# A minibinder interface with an Hpt domain-containing protein

The starting design is a 79-residue minibinder that lays three strands and its second helix against the helices of its target, an Hpt domain-containing protein from Pseudomonadota. All structures and binding effects here are computed, not measured.

Target sequence: MAIESVENDTPLVDEAALDELRSIMEEEFVDVLQVFLEESVNLMSEIHTGFEEESENLTRAVHTLKSCSKNVGAMRLGGIAEKMEACLVKEDMAAAKTNLEELQDVFTQSHVLIKQCMQNDMHKVA

Starting design: SPEVVERARRLAEEALRRAAEELGVPVTVRLTVKAKNGRIAVLVRAAGGRAMFFNVERWSEFERRLADFADDFINVLKQ

Predicted structure:
């Protein structure tokens, strides 16, 4: 359970959101998590490239990461993406970029936890 | 609901037909659609790469997400 262990504003993973997703998707729950793991890697790559090349797709990639993260309960990742999106909407690329290191760090941590959730669900037999 | 699944399939086919015409090649998708707890949840897998999951409450949101997916799909394959 994600009791705020010592002091993080938003949990890495929201268990209630995962439980709701599991209830809706049933047998496809693992597939949804797998799609998230695959697509979030693609989106992180697009975000890094978007800052390097000043791509017009950067804002869309950040928005999509926010949405898909929240769909699987990765609320901290989604929250950072939301902050980044707010900067990009104001056309403040430099401010948006200051969140990139934190986004990457939280992405890595969230990725591990979602993968663990997927593995636990697959082994939750009996 | 079978009617929700059929509507979702038709909308996805229409969006991807336009993408196929622009790209000049056939585009095949696989859809999983669930309607539960007031939500329309859709898992989309396109042959050759991109996949997406939507969880929306309204058909207008579904249509917008489909359009965005089709645009992303075209942009990726054109690059």
């Amino acid at each position: 359970m994600a009791i705020e262990s010592v002091e993080n504003d938003t949990p890495l993973v929201d268990e209630a959101a995962l439980d709701e997703l599991r209830s809706i998707m049933e047998e496809e729950f693992v597939d949804v998590l797998q799609v998230f793991l695959e697509e979030s890697v693609n989106l992180m790559s697009e975000i890094h490239t978007g800052f390097e090349e000043e791509s017009e797709n950067l804002t869309r990639a950040v928005h999509t990461l926010k949405s898909c993260s929240k769909n699987v309960g990765a609320m901290r990742l989604g929250g950072i993406a939301e902050k980044m999106e707010a900067c990009l909407v104001k056309e403040d690329m430099a401010a948006a970029k200051t969140n990139l290191e934190e986004l990457q760090d939280v992405f890595t941590q969230s990725h591990v936890l979602i993968k663990q959730c997927m593995q636990n669900d697959m082994h939750k037999v009996a | 609901s079978p009617e929700v699944v059929e509507r979702a399939r038709r909308l996805a086919e229409e969006a991807l037909r336009r993408a196929a015409e622009e790209l000049g090649v056939p585009v095949t998708v696989r859809l999983t659609v669930k309607a539960k707890n007031g939500r329309i949840a859709v898992l989309v897998r396109a042959a050759g790469g991109r996949a997406m999951f939507f969880n929306v409450e309204r058909w207008s949101e579904f249509e917008r997400r489909l359009a965005d997916f089709a645009d992303d799909f075209i942009n990726v394959l054109k690059q």

On the binder's sheet, F53 nestles among target L21, M25, V32 and N71, while K34, K36, R39 and R50 pair with target glutamates. On helix 2, binder D72 forms a salt bridge with target R60. Each trial modifies the incumbent, the best design so far, and is compared with it.

## The sheet and its charged borders

Trial 1 is R50Y+D68K. Binder R50 pairs with target E39 and E46, and D68 grazes target R60. The modelled interface deteriorates. Y50 finds no lasting partner and K68 sits near the positive R60, so lost attraction and added repulsion may both contribute.

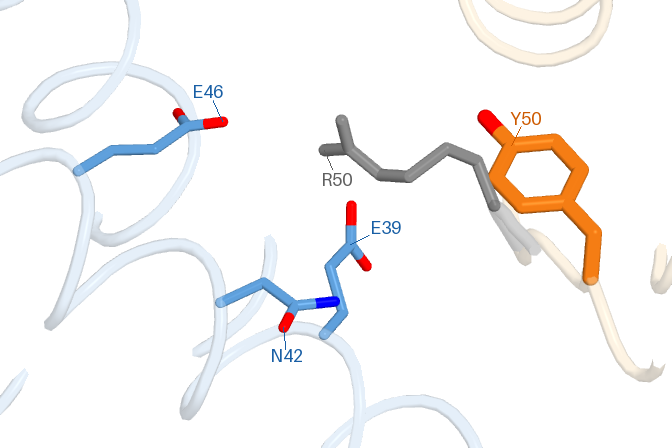
R50Y, with the old side chain gray, the new one orange, and target E39, N42 and E46 blue. Here and below, any dashes link polar atoms that lie close in one sampled model; the description keeps to bonds found in a majority of the models.

Trial 2, L43I+R45L, replaces a leucine resting on target D31, V32 and V35 and an arginine skimming D31, V35 and E38. The modelled interface deteriorates sharply. The binder cannot be placed reliably, leaving no contacts to explain why.

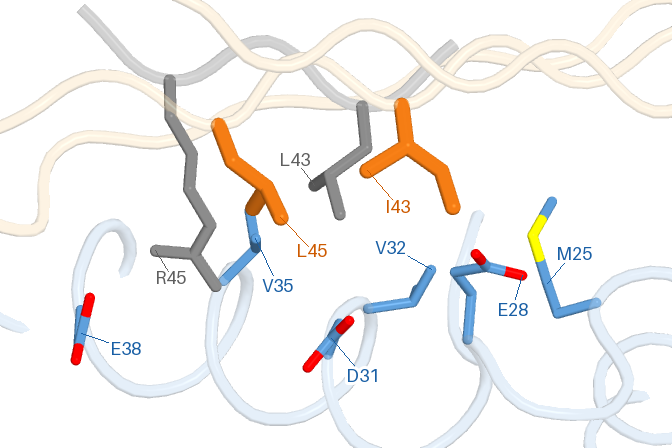
L43I+R45L beside target D31, V32, V35 and E38.

Trial 3 tests G49I+D68N, at positions that only brush target E39 and R60, respectively. The modelled interface is essentially unchanged, and the incumbent stays. I49 has no stable partner and N68 still brushes R60, suggesting that neither position contributes much in this design.

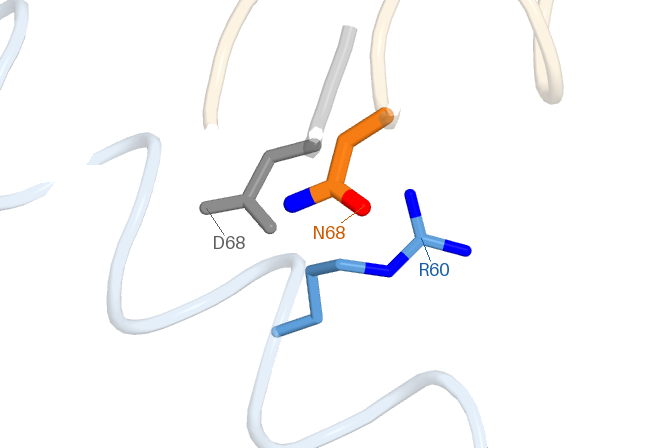
D68N beside target R60.

In trial 4, L43S+N55T, the leucine covers target D31, V32 and V35, and the asparagine grazes target I24. The modelled interface deteriorates. T55 hydrogen-bonds to target N71, but S43 hardly reaches V32, and the lost nonpolar contact may outweigh the new bond.

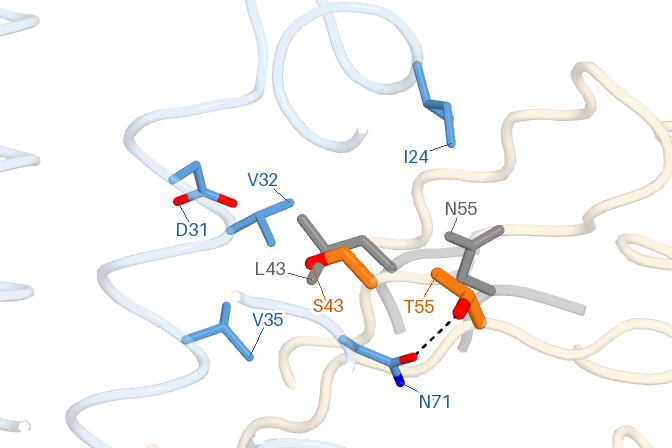
L43S+N55T with target I24, D31, V32, V35 and N71.

Trial 5 is A51L+D71N. Binder A51 touches target V35 and hydrogen-bonds through its backbone to target E39; binder D71 skims target R60. The modelled interface deteriorates. L51 keeps V35 but loses the backbone bond, and the new asparagine engages nothing consistently. The bulkier leucine may push strand 3 out of position.

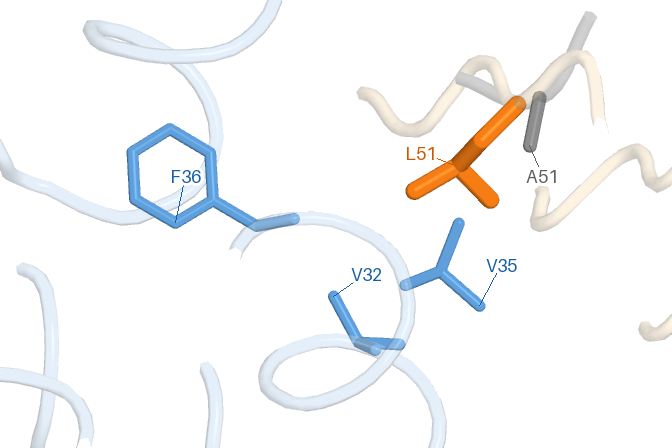
A51L near target V32, V35 and F36, with the old binder laid onto the new pose.

Trial 6 makes K34R+F53K. Binder K34 contacts target M25 and E28, while F53 fills the target patch around L21, M25 and V32. A large deterioration of the modelled interface follows, with no dependable pose. Putting a charge into a hydrophobic patch is a plausible cause, although K34R may contribute.

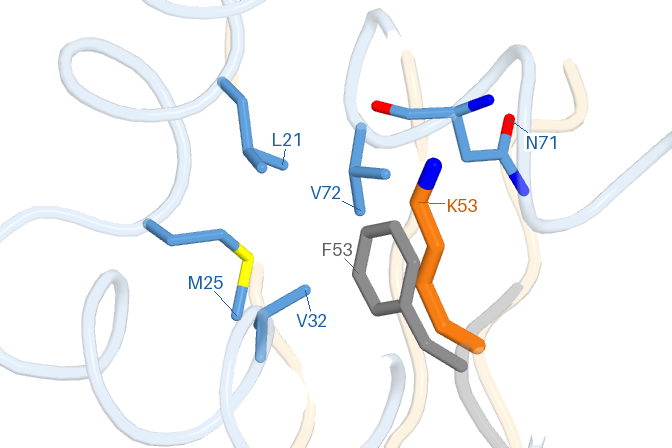
F53K laid onto the earlier pose, among target L21, M25, V32, N71 and V72.

Trial 7, R50Y+D72Q, changes the residues paired with target E39 and E46 and with target R60. The modelled interface deteriorates. Neither replacement holds a contact and the binder shifts, suggesting that these salt bridges help position it.

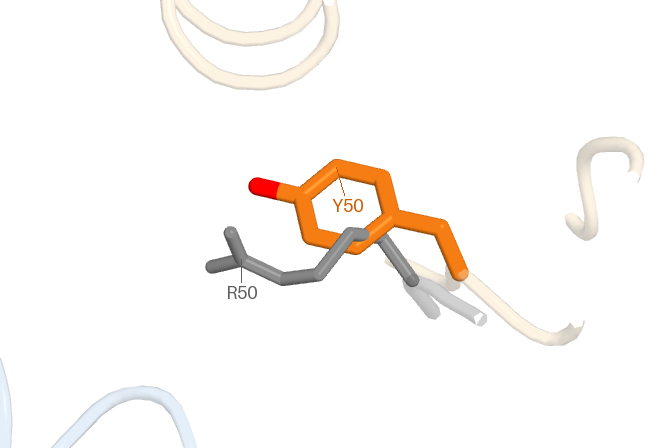
R50Y, with the old binder laid onto the new pose and no target residue close enough to draw.

Trial 8 is K36F+R50K. Binder K36 bonds to the backbone of target S23 and pairs with E26, while R50 reaches target E39 and E46. Here the modelled interface deteriorates. The binder moves, F36 lies against target E20 and I24, and K50 is unpaired. The new packing apparently cannot replace the lost polar contacts.

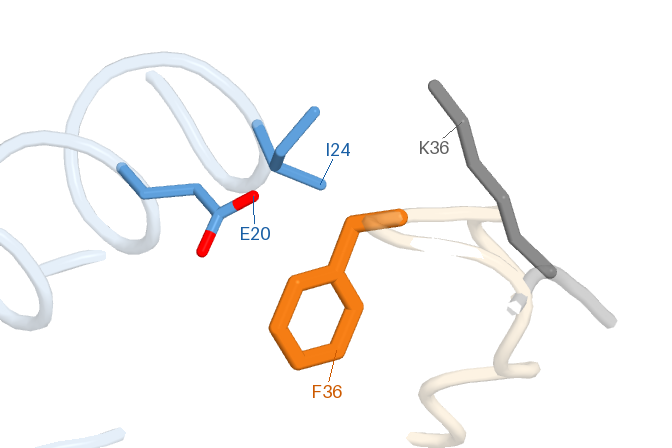
K36F near target E20 and I24, with the old binder laid onto the new pose.

## Helix 2 and the salt bridges

Trial 9, D71E+N75F, alters two helix residues in marginal contact with target R60 and N57, respectively. The modelled interface improves greatly, and this design becomes the incumbent. Binder E71 forms a salt bridge with R60, and F75 lies across target N57, R60 and A61. Glutamate's longer reach and the ring's broad surface probably seat the helix better, though their shares cannot be separated. The sheet adjusts too: binder R45 pairs with target D31 and binder M52 meets target C68, while R50 loses target E46.

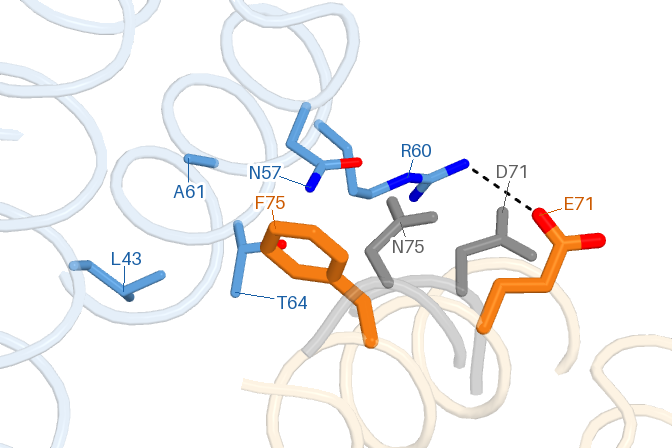
D71E+N75F near target N57, R60 and A61, with the old binder laid onto the new pose.

Trial 10 applies R39L+R50K to the new incumbent. Binder R39 lies along target E20 and I24, pairing with E20, and R50 pairs with target E39. The modelled interface deteriorates markedly. K50 keeps its salt bridge whereas L39 scarcely reaches either partner, which points to R39L without isolating it.

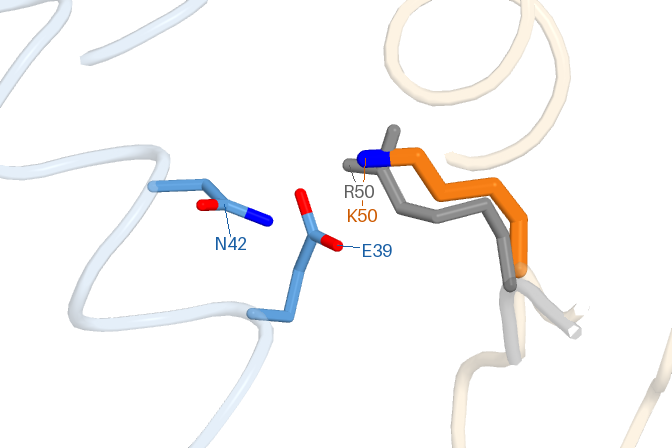
R50K beside target E39 and N42.

Trial 11 is D72N+Q79K. Binder D72 pairs with target R60 and hydrogen-bonds to T64, and Q79 rests against target E46. The modelled interface deteriorates severely. N72 bonds to target N57 instead, and K79 has no stable partner. As in trial 7, losing the negative charge beside R60 is a likely cost.

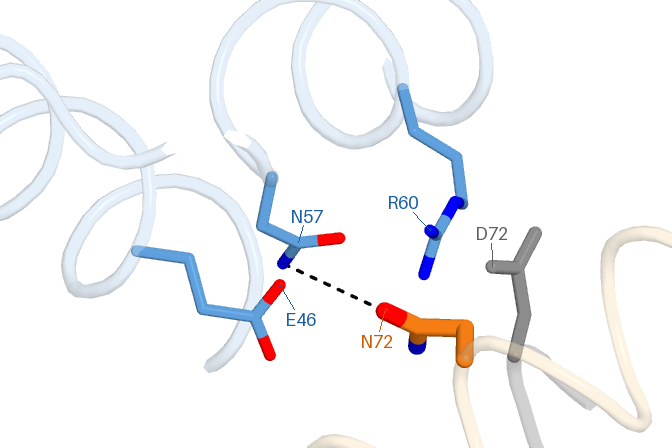
D72N near target E46, N57 and R60, with the old binder laid onto the new pose.

## The strands facing target I24 to V35

Trial 12 tests A41D+N55L. Binder A41 lightly contacts target I24 and M25, and N55 brushes target I24 and N71. There is a steep deterioration in the modelled interface. D41 presses against I24, L55 only grazes N71, and binder K34 and K36 each lose a polar contact. A carboxylate probably suits this nonpolar spot poorly.

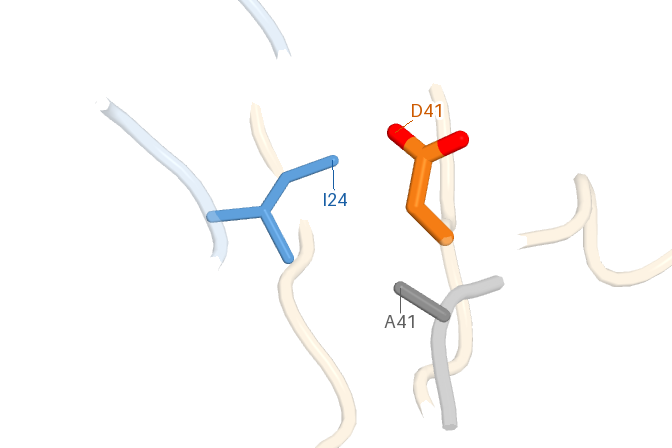
A41D beside target I24, with the old binder laid onto the new pose.

Trial 13, K36A+R45E, replaces the lysine contacting target S23, I24 and E26 and the arginine paired with target D31. The modelled interface deteriorates greatly. Neither new residue stays in contact, consistent with this acidic stretch of the target favoring long, positive side chains.

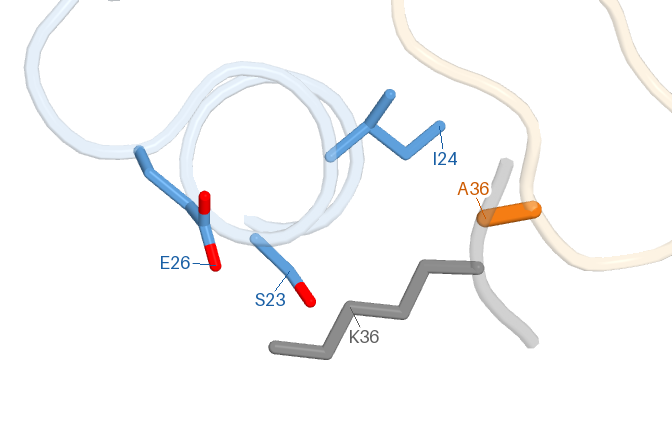
K36A with target S23, I24 and E26.

Trial 14 is L43M+D68Q. In this incumbent, binder L43 only skims target D31 and V35, while D68 pairs with target R60 and hydrogen-bonds to H63. The modelled interface deteriorates. M43 settles against target D31 and V32, but Q68 retains only glancing contacts. D68, replaceable in trial 3, may matter now that it is engaged.

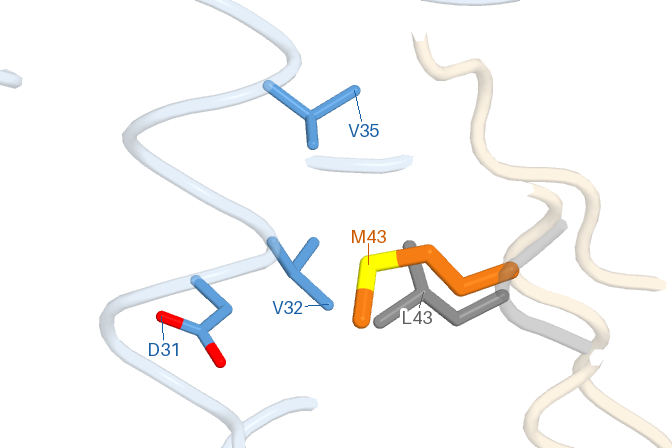
L43M beside target D31, V32 and V35.

In trial 15, A41W+R50Y, the alanine grazes target I24 and M25, and the arginine pairs with target E39. The modelled interface deteriorates sharply. W41 meets I24, Y50 lacks a partner, and the binder shifts. Both the ring's bulk and the missing salt bridge could be responsible.

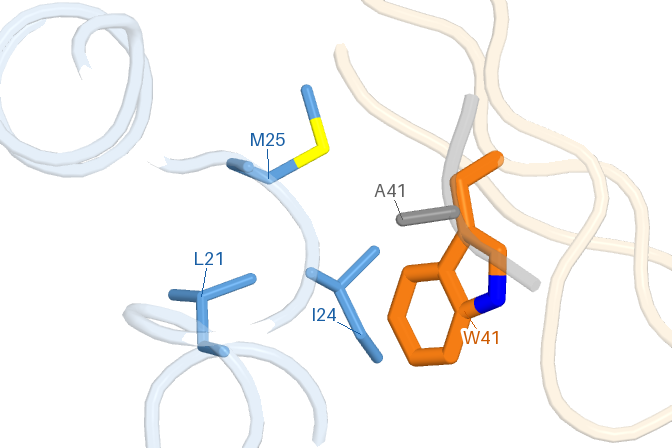
A41W beside target L21, I24 and M25.

## Strand 3 and the neighboring helix

Trial 16 makes M52L+F53Y. Binder M52 lies against target T64 and C68, and F53 against target L21, M25, V32 and N71. The modelled interface holds about level, so the incumbent stays. Y53 preserves the ring contacts and a backbone bond to N71, while L52 touches its neighbors only lightly. The patch appears to accept either aromatic ring.

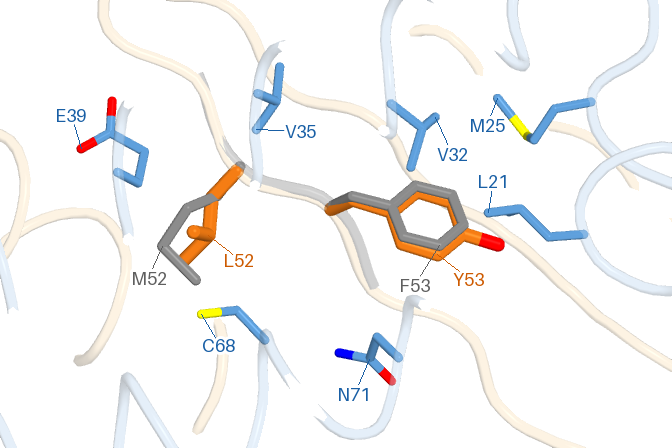
M52L+F53Y among target L21, M25, V32, C68 and N71.

Trial 17, R50A+D68H, replaces the partners of target E39 and of target R60 and H63. The modelled interface deteriorates heavily. A50 hardly reaches E39, H68 disengages, and binder E71 and D72 lose bonds to target R60 and T64, respectively. The disruption seems to spread along helix 2.

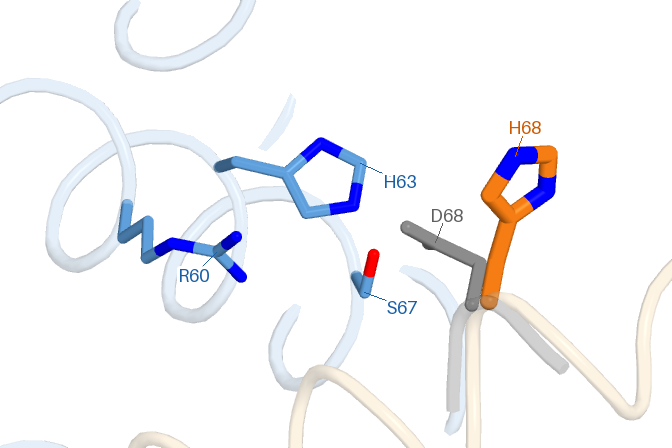
D68H with target R60, H63 and S67.

Trial 18 is F54L+V76I. Binder F54 grazes target N71, and V76 grazes target E39 and T64. The modelled interface improves, and both substitutions are kept. I76 now rests against E39, while L54 remains peripheral. Binder N55 gains hydrogen bonds with target N71, although K34 and K36 lose their salt bridges. Isoleucine's extra carbon and a resettled strand 3 may both help.

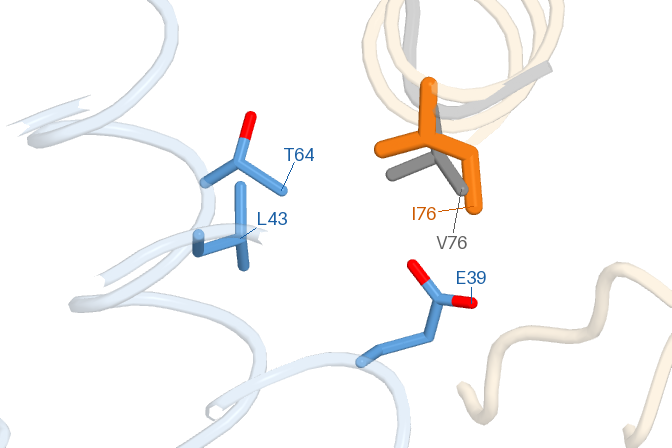
V76I beside target E39, L43 and T64.

## The whole interface

The best design overall carries F54L+D71E+N75F+V76I. Its interface is confidently predicted and, in the model, greatly improved over the start.

Final design: SPEVVERARRLAEEALRRAAEELGVPVTVRLTVKAKNGRIAVLVRAAGGRAMFLNVERWSEFERRLADFAEDFIFILKQ

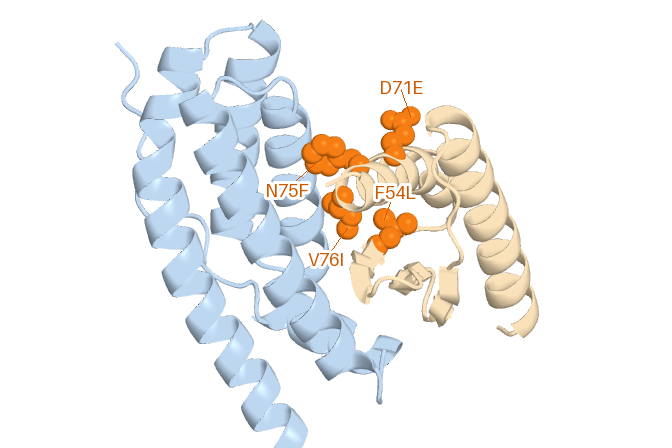
The final complex, with the target pale blue, the binder pale orange and the substituted side chains as orange spheres.

On the binder's sheet, the predictions favor an aromatic ring at 53 against target L21, M25 and V32, alanines at 41 and 51, leucine at 43, and asparagine at 55 for bonding to target N71. Around these they favor long, positive side chains: K36 by target S23 and I24, R39 by target E20, and R50 by target E39.

On helix 2, they favor acidic residues at 68, 71 and 72 facing target R60, H63 and T64, with phenylalanine at 75 and isoleucine at 76 supplying packing.

Because substitutions come in pairs, these single-position preferences are inferences. With that limit, the predictions disfavor charge at binder 41 or 53, extra bulk at 41 or 51, and giving up the salt bridges to target E20, E39 and R60.